# Fitting a minibinder to tRNA pseudouridine synthase B

How does a small protein settle onto a surface crowded with lysines and arginines, interspersed with aromatic rings and polar backbone? Each group it covers gives up water and needs something in return. That is the problem posed by this site on tRNA pseudouridine synthase B from Bacillota, and we approach it with a 78-residue minibinder. Every structure and binding outcome here is computed rather than measured.

Target sequence: MKQYNGYLNVYKEKGMTSHDVVFKTRKLLKTKKIGHTGTLDPDAEGVLVLCIGKATKMVEYITDHEKVYEAEVVLGMETDTCDLSGVVTNEKQNIGIIQAVFQKVLEQFSGTISQKPPIYSAIRVNGKKLYHYARNGENVEIPSRLVHISKLSLLEFSEKTQRAIIRVTCSKGTYMRSLCRDIGTALGTYGCMGSLTRHQVGDFLIEEALKLSEIEEKVTEDQLDAHIYPLAYSLDGFKRITATEDGKKFLINGNKLYQWNVVESFDEFKPSEIIRLYDNEKLVGMGKFYFSDDEDGNYVKPSKLL

Starting binder: MSYREKQDAIFAKARELAAADGIPAEDTEALIARIVESFGDEPDDDDGETDYLLMIQTIASFQGEEKAAPLKEFLESL

Predicted structure:
């Protein structure tokens, strides 16, 4: 029986849930050890990274990656879901936004911004999901959340249709539906999201993603191994430590690793920083850095061992 | 606790959270049955911790992603 350990870069097609992809992949690979690294809505498409085998211990570290989206902004209407599937709640005729105006407004949404989630979301307020309040017609104050948009570009703008395609590099938990709505609000036209494609999760690119039918072909042809990314892939954004010869036993046992147990200096590490744990050139886990006033000083504590 | 005992504890917590959201009990039981069928009686590794986290991910994917955090906290309390 063939066992896979690593990441699979899946192209989730429109109309599937992220968990449909996970269940189908579990059947294809004959293993339960598959998790996803952040869902896509059924109507969205693009990169869905699956962790397979030992890589399932790495789910949270891949989930924390920045994402790159291309989203369609539809001006002139607002819906209860903040996308085209919802009921129109506001609309404006003859809006006539020109590209230069759209581009100018877009500049307001770069960096750390405050964002209210869509009312039709799974976020809880007072012990109930927001969509519970929406379905029941109940009033609820929707809390704003800070999100980070590191890059925001206009790819296309149609003055005829009043629709745009934007490219967004953002932190986890950023709602593209809210962003599209908020852009429309800033323009004074209303807005909602049309299409959505996830182009990138960390170093996983849409150009390298495989559809489920392609994955099935590779399994049948015994060629899927070439498409499994190694356990260390897309983790270069985390600093590393490497156990010294004497430090290896402490690493293997999941013990605290002090400065004398590792090759790399702790000088540039930040409190609670996530650190890759190496035995020579082999990734063996992930840990966290801790400041300590104790006699032994600062240390890295393993969180996951592979 | 045994592997099965921890599974059952996670499922009991999941039933509680689902009921609070008004999810029909029969839908929750169908989901749990599907999970049990997939994961079986034995962990794949020494601690089974990854199995529990994948079960939690599965529950959250069907019943709401916000359930992941309280289920993980509950698991840690066991």
């Amino acid at each position: 029986m063939k066992q896979y350990n690593g990441y699979l870069n899946v192209y989730k097609e429109k109309g599937m849930t992220s968990h449909d992809v996970v269940f189908k992949t579990r059947k294809l690979l004959k293993t339960k050890k598959i998790g996803h690294t952040g869902t896509l809505d059924p109507d969205a498409e693009g990169v869905l990274v699956l962790c397979i085998g030992k890589a399932t211990k790495m789910v949270e570290y891949i989930t924390d990656h920045e994402k790159v989206y291309e989203a369609e902004v539809v001006l002139g209407m607002e819906t209860d879901t903040c996308d085209l599937s919802g009921v129109v709640t506001n609309e404006k005729q003859n809006i006539g936004i020109i590209q230069a105006v759209f581009q100018k407004v877009l500049e307001q949404f770069s960096g750390t911004i405050s964002q209210k989630p869509p009312i039709y979301s799974a976020i809880r307020v007072n012990g109930k999901k927001l969509y519970h309040y929406a379905r029941n017609g109940e009033n609820v104050e929707i809390p704003s959340r800070l999100v980070h948009i590191s890059k925001l570009s206009l790819l296309e703008f149609s003055e005829k249709t009043q629709r745009a395609i934007i490219r967004v590099t953002c932190s986890k938990g950023t709602y593209m539906r809210s962003l599209c709505r908020d852009i429309g609000t800033a323009l004074g036209t209303y807005g909602c999201m049309g299409s959505l494609t996830r182009h990138q999760v960390g170093d996983f690119l849409i150009e390298e993603a495989l559809k489920l039918s392609e994955i099935e072909e590779k399994v049948t042809e015994d060629q899927l191994d070439a498409h499994i990314y190694p356990l260390a892939y897309s983790l270069d954004g985390f600093k590393r430590i490497t156990a010294t010869e004497d430090g290896k036993k402490f690493l293997i046992n999941g013990n605290k690793l002090y400065q004398w147990n590792v090759v790399e200096s702790f000088d540039e590490f930040k409190p609670s920083e996530i650190i890759r744990l190496y035995d020579n050139e082999k990734l063996v886990g992930m840990g966290k850095f801790y400041f300590s006033d104790d006699e032994d000083g600062n240390y890295v504590k393993p969180s996951k061992l592979l | 606790m045994s592997y099965r005992e921890k599974q059952d504890a996670i499922f009991a917590k999941a039933r509680e959270l689902a009921a609070a959201d008004g999810i029909p009990a029969e839908d929750t039981e169908a989901l749990i049955a599907r999970i049990v069928e997939s994961f079986g009686d034995e962990p794949d590794d020494d601690d089974g911790e990854t199995d529990y986290l994948l079960m939690i991910q599965t529950i959250a994917s069907f019943q709401g992603e916000e359930k992941a955090a309280p289920l993980k906290e509950f698991l840690e309390s066991l």

Edits always name binder residues. Each design is built from, and compared with, the best so far, which we call the working design.

## Ser61Thr and Glu65Ile

We begin on helix 3, where Ser61 rests against target His19 and hydrogen-bonds to His36. Glu65, on helix 4, only grazes target His36 and Thr39. Predicted binding is essentially unchanged, so we keep the starting binder. Thr61 preserves the hydrogen bond, probably through its hydroxyl, and adds contact with target Ser18 and Thr39. Ile65 merely brushes target Ala122.

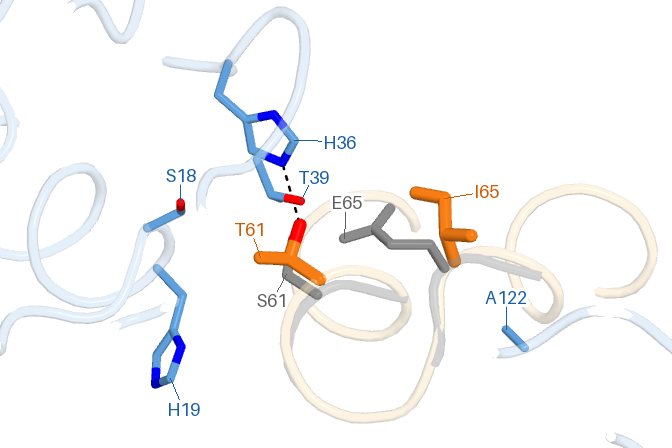
Ser61Thr and Glu65Ile near target His19, His36 and Thr39, with old side chains gray, new ones orange and target residues blue. The close-ups each come from a single predicted structure, whose polar contacts are dashed; the discussion ignores those that don't recur across predictions.

## Leu54Phe and Glu65Arg

Leu54, on helix 3, lies against target Lys33, Ile34 and Thr56, while Glu65 is peripheral. The pair brings a large predicted loss, and no reliable pose emerges. The ring may crowd the leucine's niche, or arginine may disagree with this positive surface.

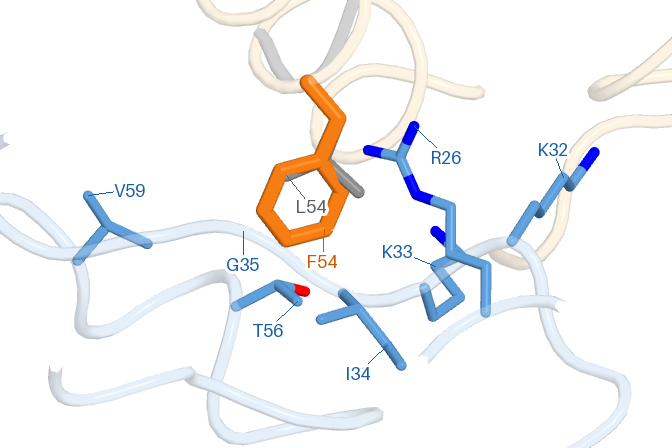
Leu54Phe overlaid on the earlier pose, near target Lys33, Ile34 and Thr56.

## Asp51Glu

Asp51, also on helix 3, forms salt bridges with target Lys32 and Lys33. Lengthening it leaves predicted binding about the same, and we retain aspartate. Glu51 pairs only with target Lys32, while binder Glu37 picks up target Lys27. The charge pairings seem to trade off evenly.

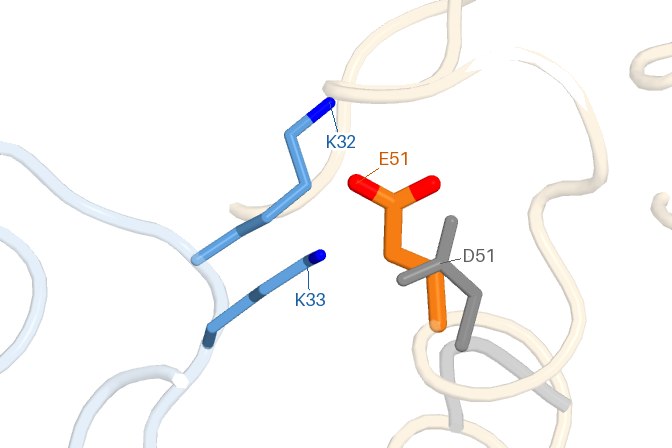
Asp51Glu beside target Lys32 and Lys33.

## Gln57Leu and Phe62Tyr

On helix 3, Gln57 lies across the target strand at Gly35 and His36, hydrogen-bonding to the His36 backbone. Phe62 contacts target His19 and Phe23. This design scores below the working design, and its placement is uncertain. Leucine cannot make that hydrogen bond, though tyrosine's added hydroxyl could also matter.

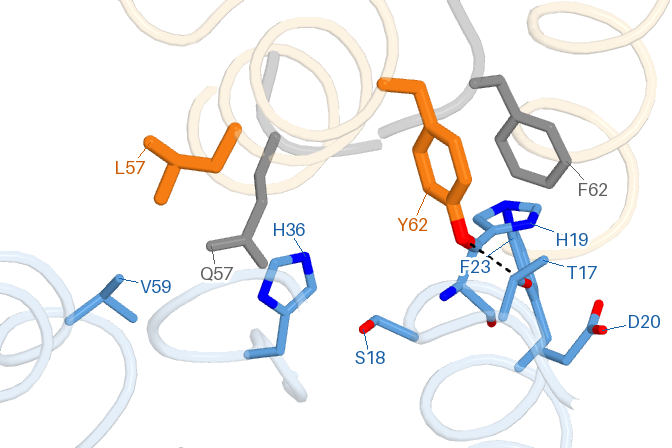
Gln57Leu and Phe62Tyr near target His19, Phe23 and His36.

## Gln57Tyr

Now an aromatic side chain replaces the amide that meets the backbone of target His36. Predicted binding is reduced, with no dependable pose. Tyrosine can hydrogen-bond, but its rigid ring probably puts the hydroxyl in the wrong place.

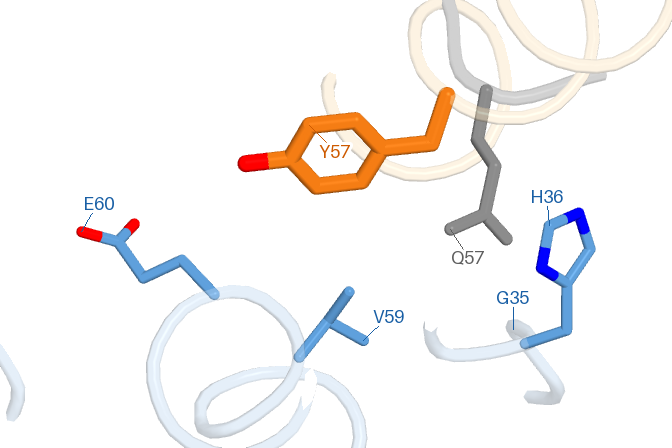
Gln57Tyr beside target Gly35 and His36.

## Gln57Gly and Lys67Phe

Here we remove the side chain lying on the target strand and replace Lys67, on helix 4, which sits near the like charges of target Arg124 and Lys129. The combination is predicted to destabilize the complex, and its geometry is unresolved. Any relief from repulsion may be outweighed by losing the amide and putting flexible glycine in a helix.

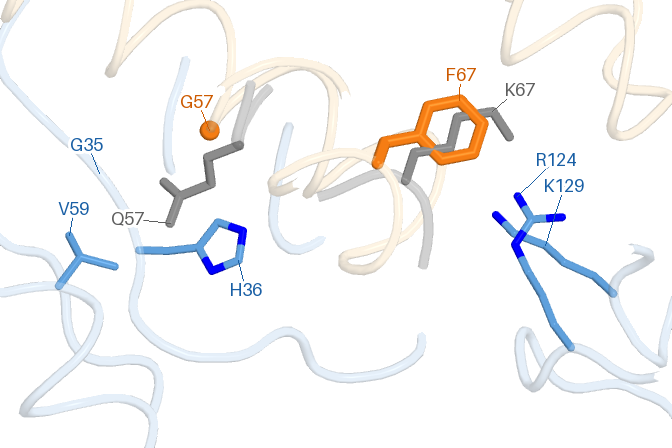
Gln57Gly and Lys67Phe near target His36, Arg124 and Lys129.

## Gln57Val and Ser61Ile

Gln57 and Ser61 both hydrogen-bond to target His36. With both made hydrophobic, predicted binding falls sharply, and the binder finds no convincing position. Neither new side chain can hydrogen-bond, which plausibly leaves target polar groups unsatisfied.

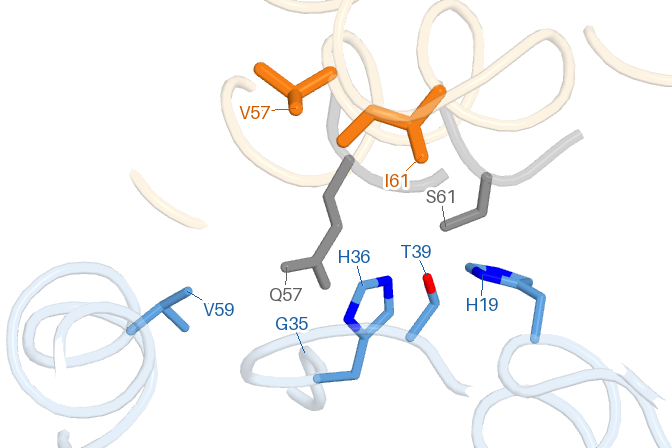
Gln57Val and Ser61Ile overlaid on the earlier pose, near target His19, Gly35 and His36.

## Asp44Asn and Gln57Ala

Asp44, in the loop before helix 3, touches target Lys33 and forms a salt bridge with Lys32. Gln57 meets the target strand. The result is a large predicted loss, without a trustworthy pose. A charge and an amide disappear together, so either could be responsible.

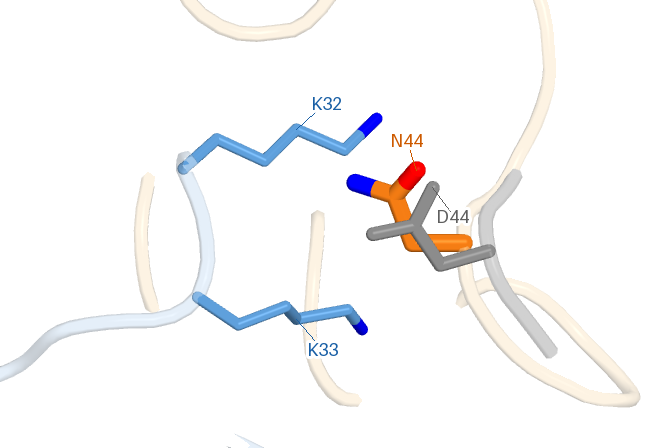
Asp44Asn overlaid on the earlier pose, beside target Lys32 and Lys33.

## Gln57Asn

This edit keeps the amide that bonds to target His36 but shortens its tether by one carbon. The design scores far below the working design and has no well-defined pose. Reach may matter in this setting, but we have no contacts to confirm it.

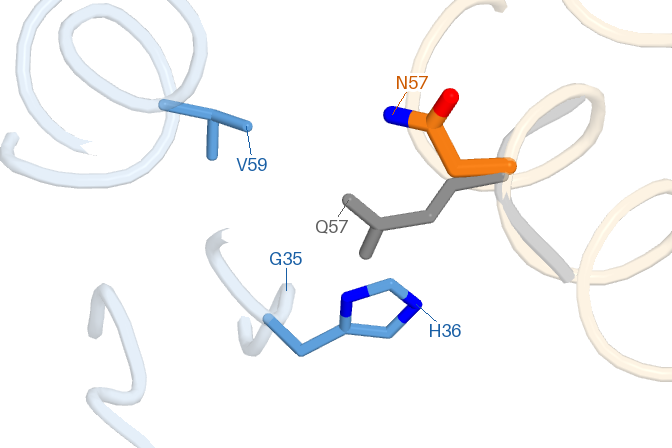
Gln57Asn near target Gly35, His36 and Val59.

## Glu65Gln and Glu66Gly

On helix 4, Glu65 skims the target, whereas Glu66 touches target Ala122 and forms salt bridges with Arg124 and Lys129. Predicted binding holds steady, and the starting binder remains our working design. Both new residues make only glancing contact. Binder Asp21 gains hydrogen bonds to target Tyr131 and Arg135, which may compensate, or the lost bridges may simply contribute little.

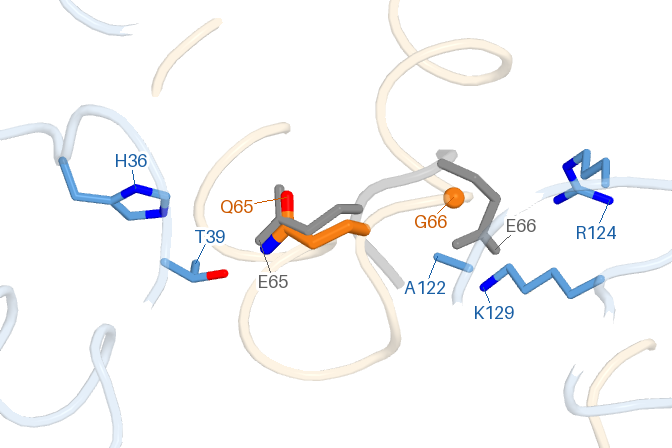
Glu65Gln and Glu66Gly near target Thr39, Arg124 and Lys129.

## Asp51Lys and Glu65Asn

We reverse the charge that pairs with target Lys32 and Lys33, and neutralize the peripheral Glu65. These edits are predicted to destabilize the complex greatly, leaving no credible pose. Since position 65 has tolerated neutral residues, repulsion between Lys51 and the target lysines is the likelier cause.

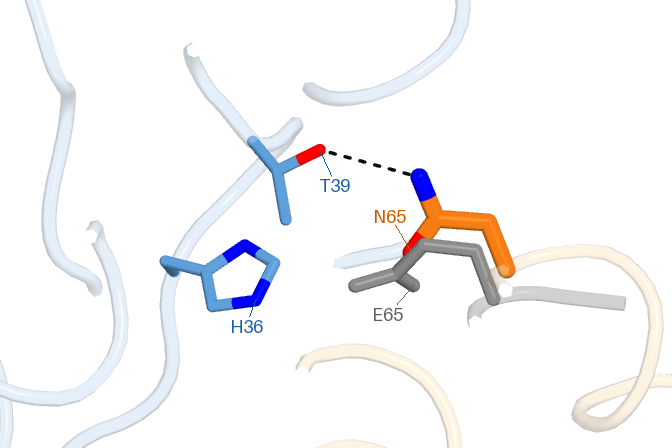
Glu65Asn near target His36 and Thr39.

## Gln57His and Glu65His

Both residues sit near target His36, Gln57 bonded to its backbone and Glu65 hardly touching. The double histidine design shows a predicted loss, and its orientation is unclear. An imidazole may not reproduce the amide's geometry, although the edits are not separated.

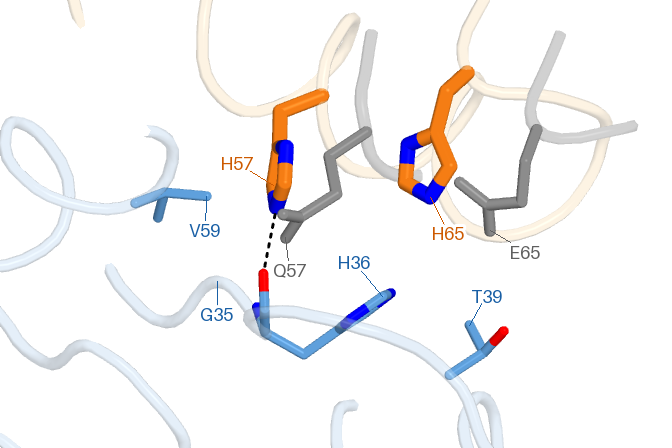
Gln57His and Glu65His near target Gly35, His36 and Thr39.

## Tyr3Leu and Leu54Phe

Tyr3, on helix 1, just brushes target Lys32, and Leu54 nestles against target Lys33, Ile34 and Thr56. Predicted binding is greatly reduced, with no settled pose. Both designs containing Phe54 fare poorly, which suggests limited room there, though neither tests it alone.

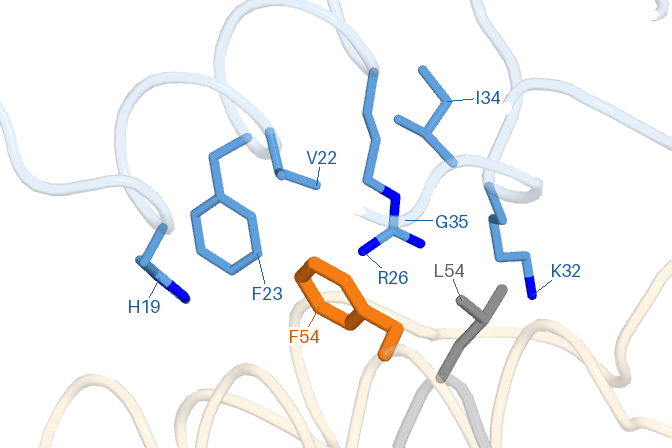
Leu54Phe near target Lys32, Ile34 and Gly35.

## Leu31Phe

Leu31, on helix 2, has no consistent contact with the target. Phenylalanine here gives a large predicted gain, and this becomes the working design.

Phe31 reaches target His19 and Phe23, and the pose shifts. Binder Ile35 now meets target Phe23, and Glu65 hydrogen-bonds to target Thr39. Ser61 exchanges its bond to target His36 for a backbone hydrogen bond with His19. The larger, flat side chain probably fills space beside the target's rings that leucine leaves open.

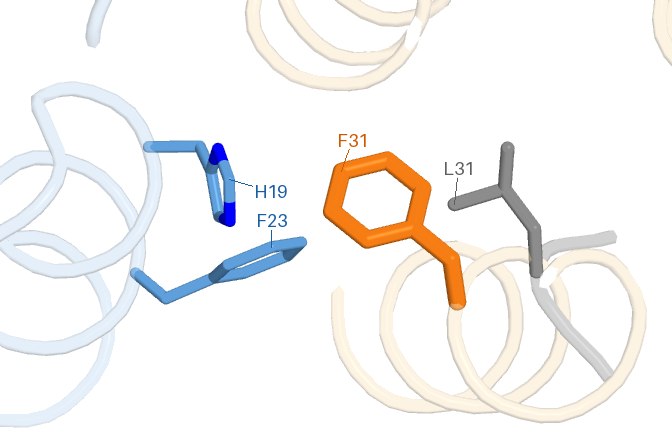
Leu31Phe beside target His19 and Phe23.

## Tyr3His and Ile35Thr

In the shifted pose, Tyr3 hydrogen-bonds to target Lys32, and Ile35, on helix 2, leans on target Phe23. This pair scores far below the working design, so we discard it. Neither replacement keeps a steady contact, and binder Phe31 and Thr58 also lose target Phe23. Smaller, polar threonine may loosen the hydrophobic cluster, but the lost tyrosine bond could contribute too.

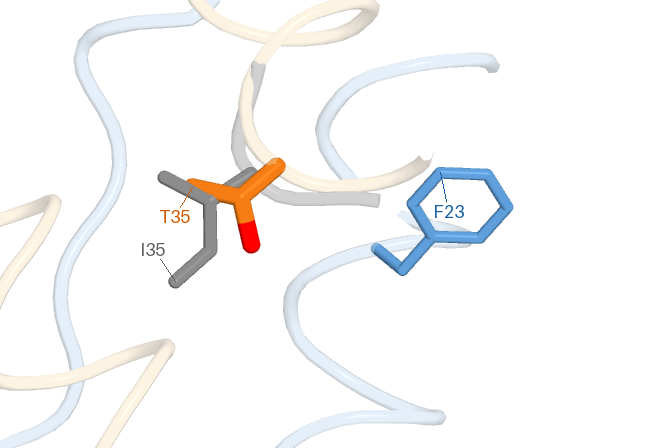
Ile35Thr beside target Phe23.

## Lys6Val and Gln57Asn

Lys6, on helix 1, makes no lasting target contact, and Gln57 still bonds to the backbone of target His36. Predicted binding is improved, and we carry both edits forward.

Val6 stays clear of the target. Asn57 keeps the strand contact and adds a backbone hydrogen bond with target His36, while binder Asp21 gains salt bridges to target Arg124 and Lys129. Why does asparagine serve now, after its earlier predicted loss? Perhaps the shifted pose accommodates a shorter amide, or removing a positive charge helps indirectly. We cannot credit either edit alone.

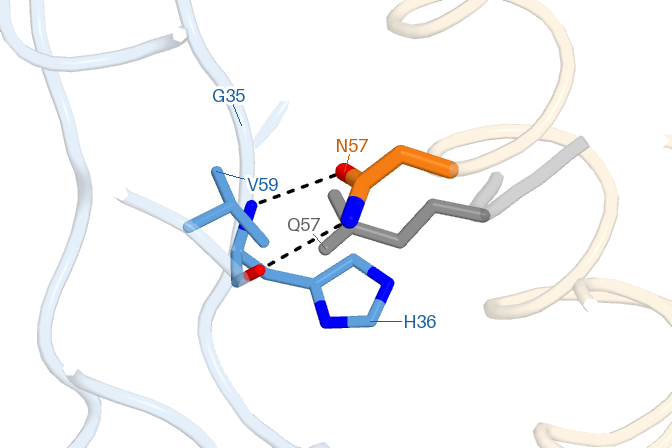
Gln57Asn near target Gly35, His36 and Val59.

## Ile35Leu and Asn57Gln

Ile35 touches target Phe23, and Asn57 lies on target Gly35 and His36. Together the edits are predicted to stabilize the complex, and both enter the working design.

Leu35 stays on target Phe23, and Gln57 retains the bond to the His36 backbone. Binder Glu37 gains a salt bridge to target Lys27, Asp47 a backbone hydrogen bond with target Lys33, and Leu54 contact with target Ile34. Binder Asp21 loses hydrogen bonds to target Tyr131 and His132. Leucine's shape or glutamine's reach may seat the helices better.

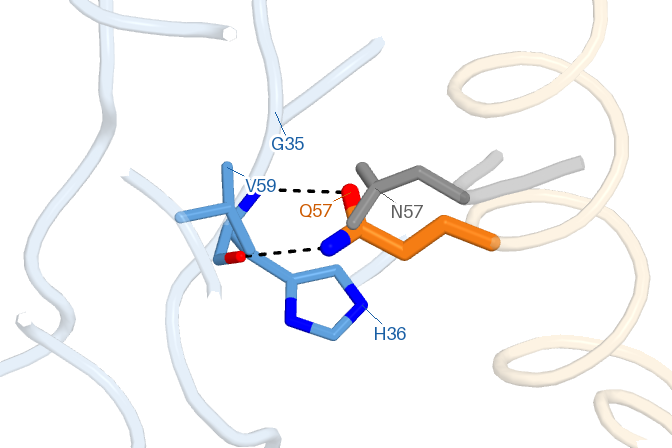
Asn57Gln near target Gly35, His36 and Val59.

## What the target asks of a binder

That last design is the best overall. It carries Lys6Val, Leu31Phe and Ile35Leu, scores far above the start, and has a confidently predicted interface.

Final binder: MSYREVQDAIFAKARELAAADGIPAEDTEAFIARLVESFGDEPDDDDGETDYLLMIQTIASFQGEEKAAPLKEFLESL

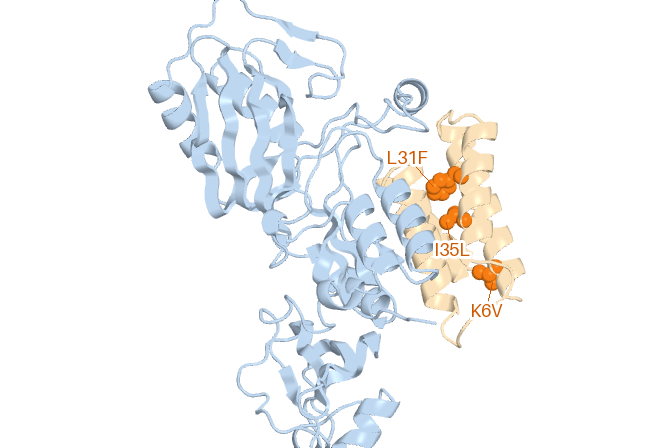
The final complex, with the target pale blue, the binder pale orange and side chains that differ from the start as orange spheres.

The predictions favor hydrophobic cover for target His19 and Phe23. Phenylalanine at binder position 31 has the clearest support, joined by leucine at 35 and Phe62. Along the target strand, they favor leucine at binder position 54 and an amide at 57 that bonds to the His36 backbone, with glutamine serving in both poses. Serine at 61 sits nearby, and threonine is tolerated there in the starting pose.

Around this core, binder Glu37, Asp45, Asp47 and Asp51 answer the target's lysines, while binder positions 65 and 66 appear more forgiving in the starting pose. The predictions argue against a positive charge at 51, a bulky ring at 54, losing the amide at 57 and a small polar residue at 35, although most of those warnings come from paired edits.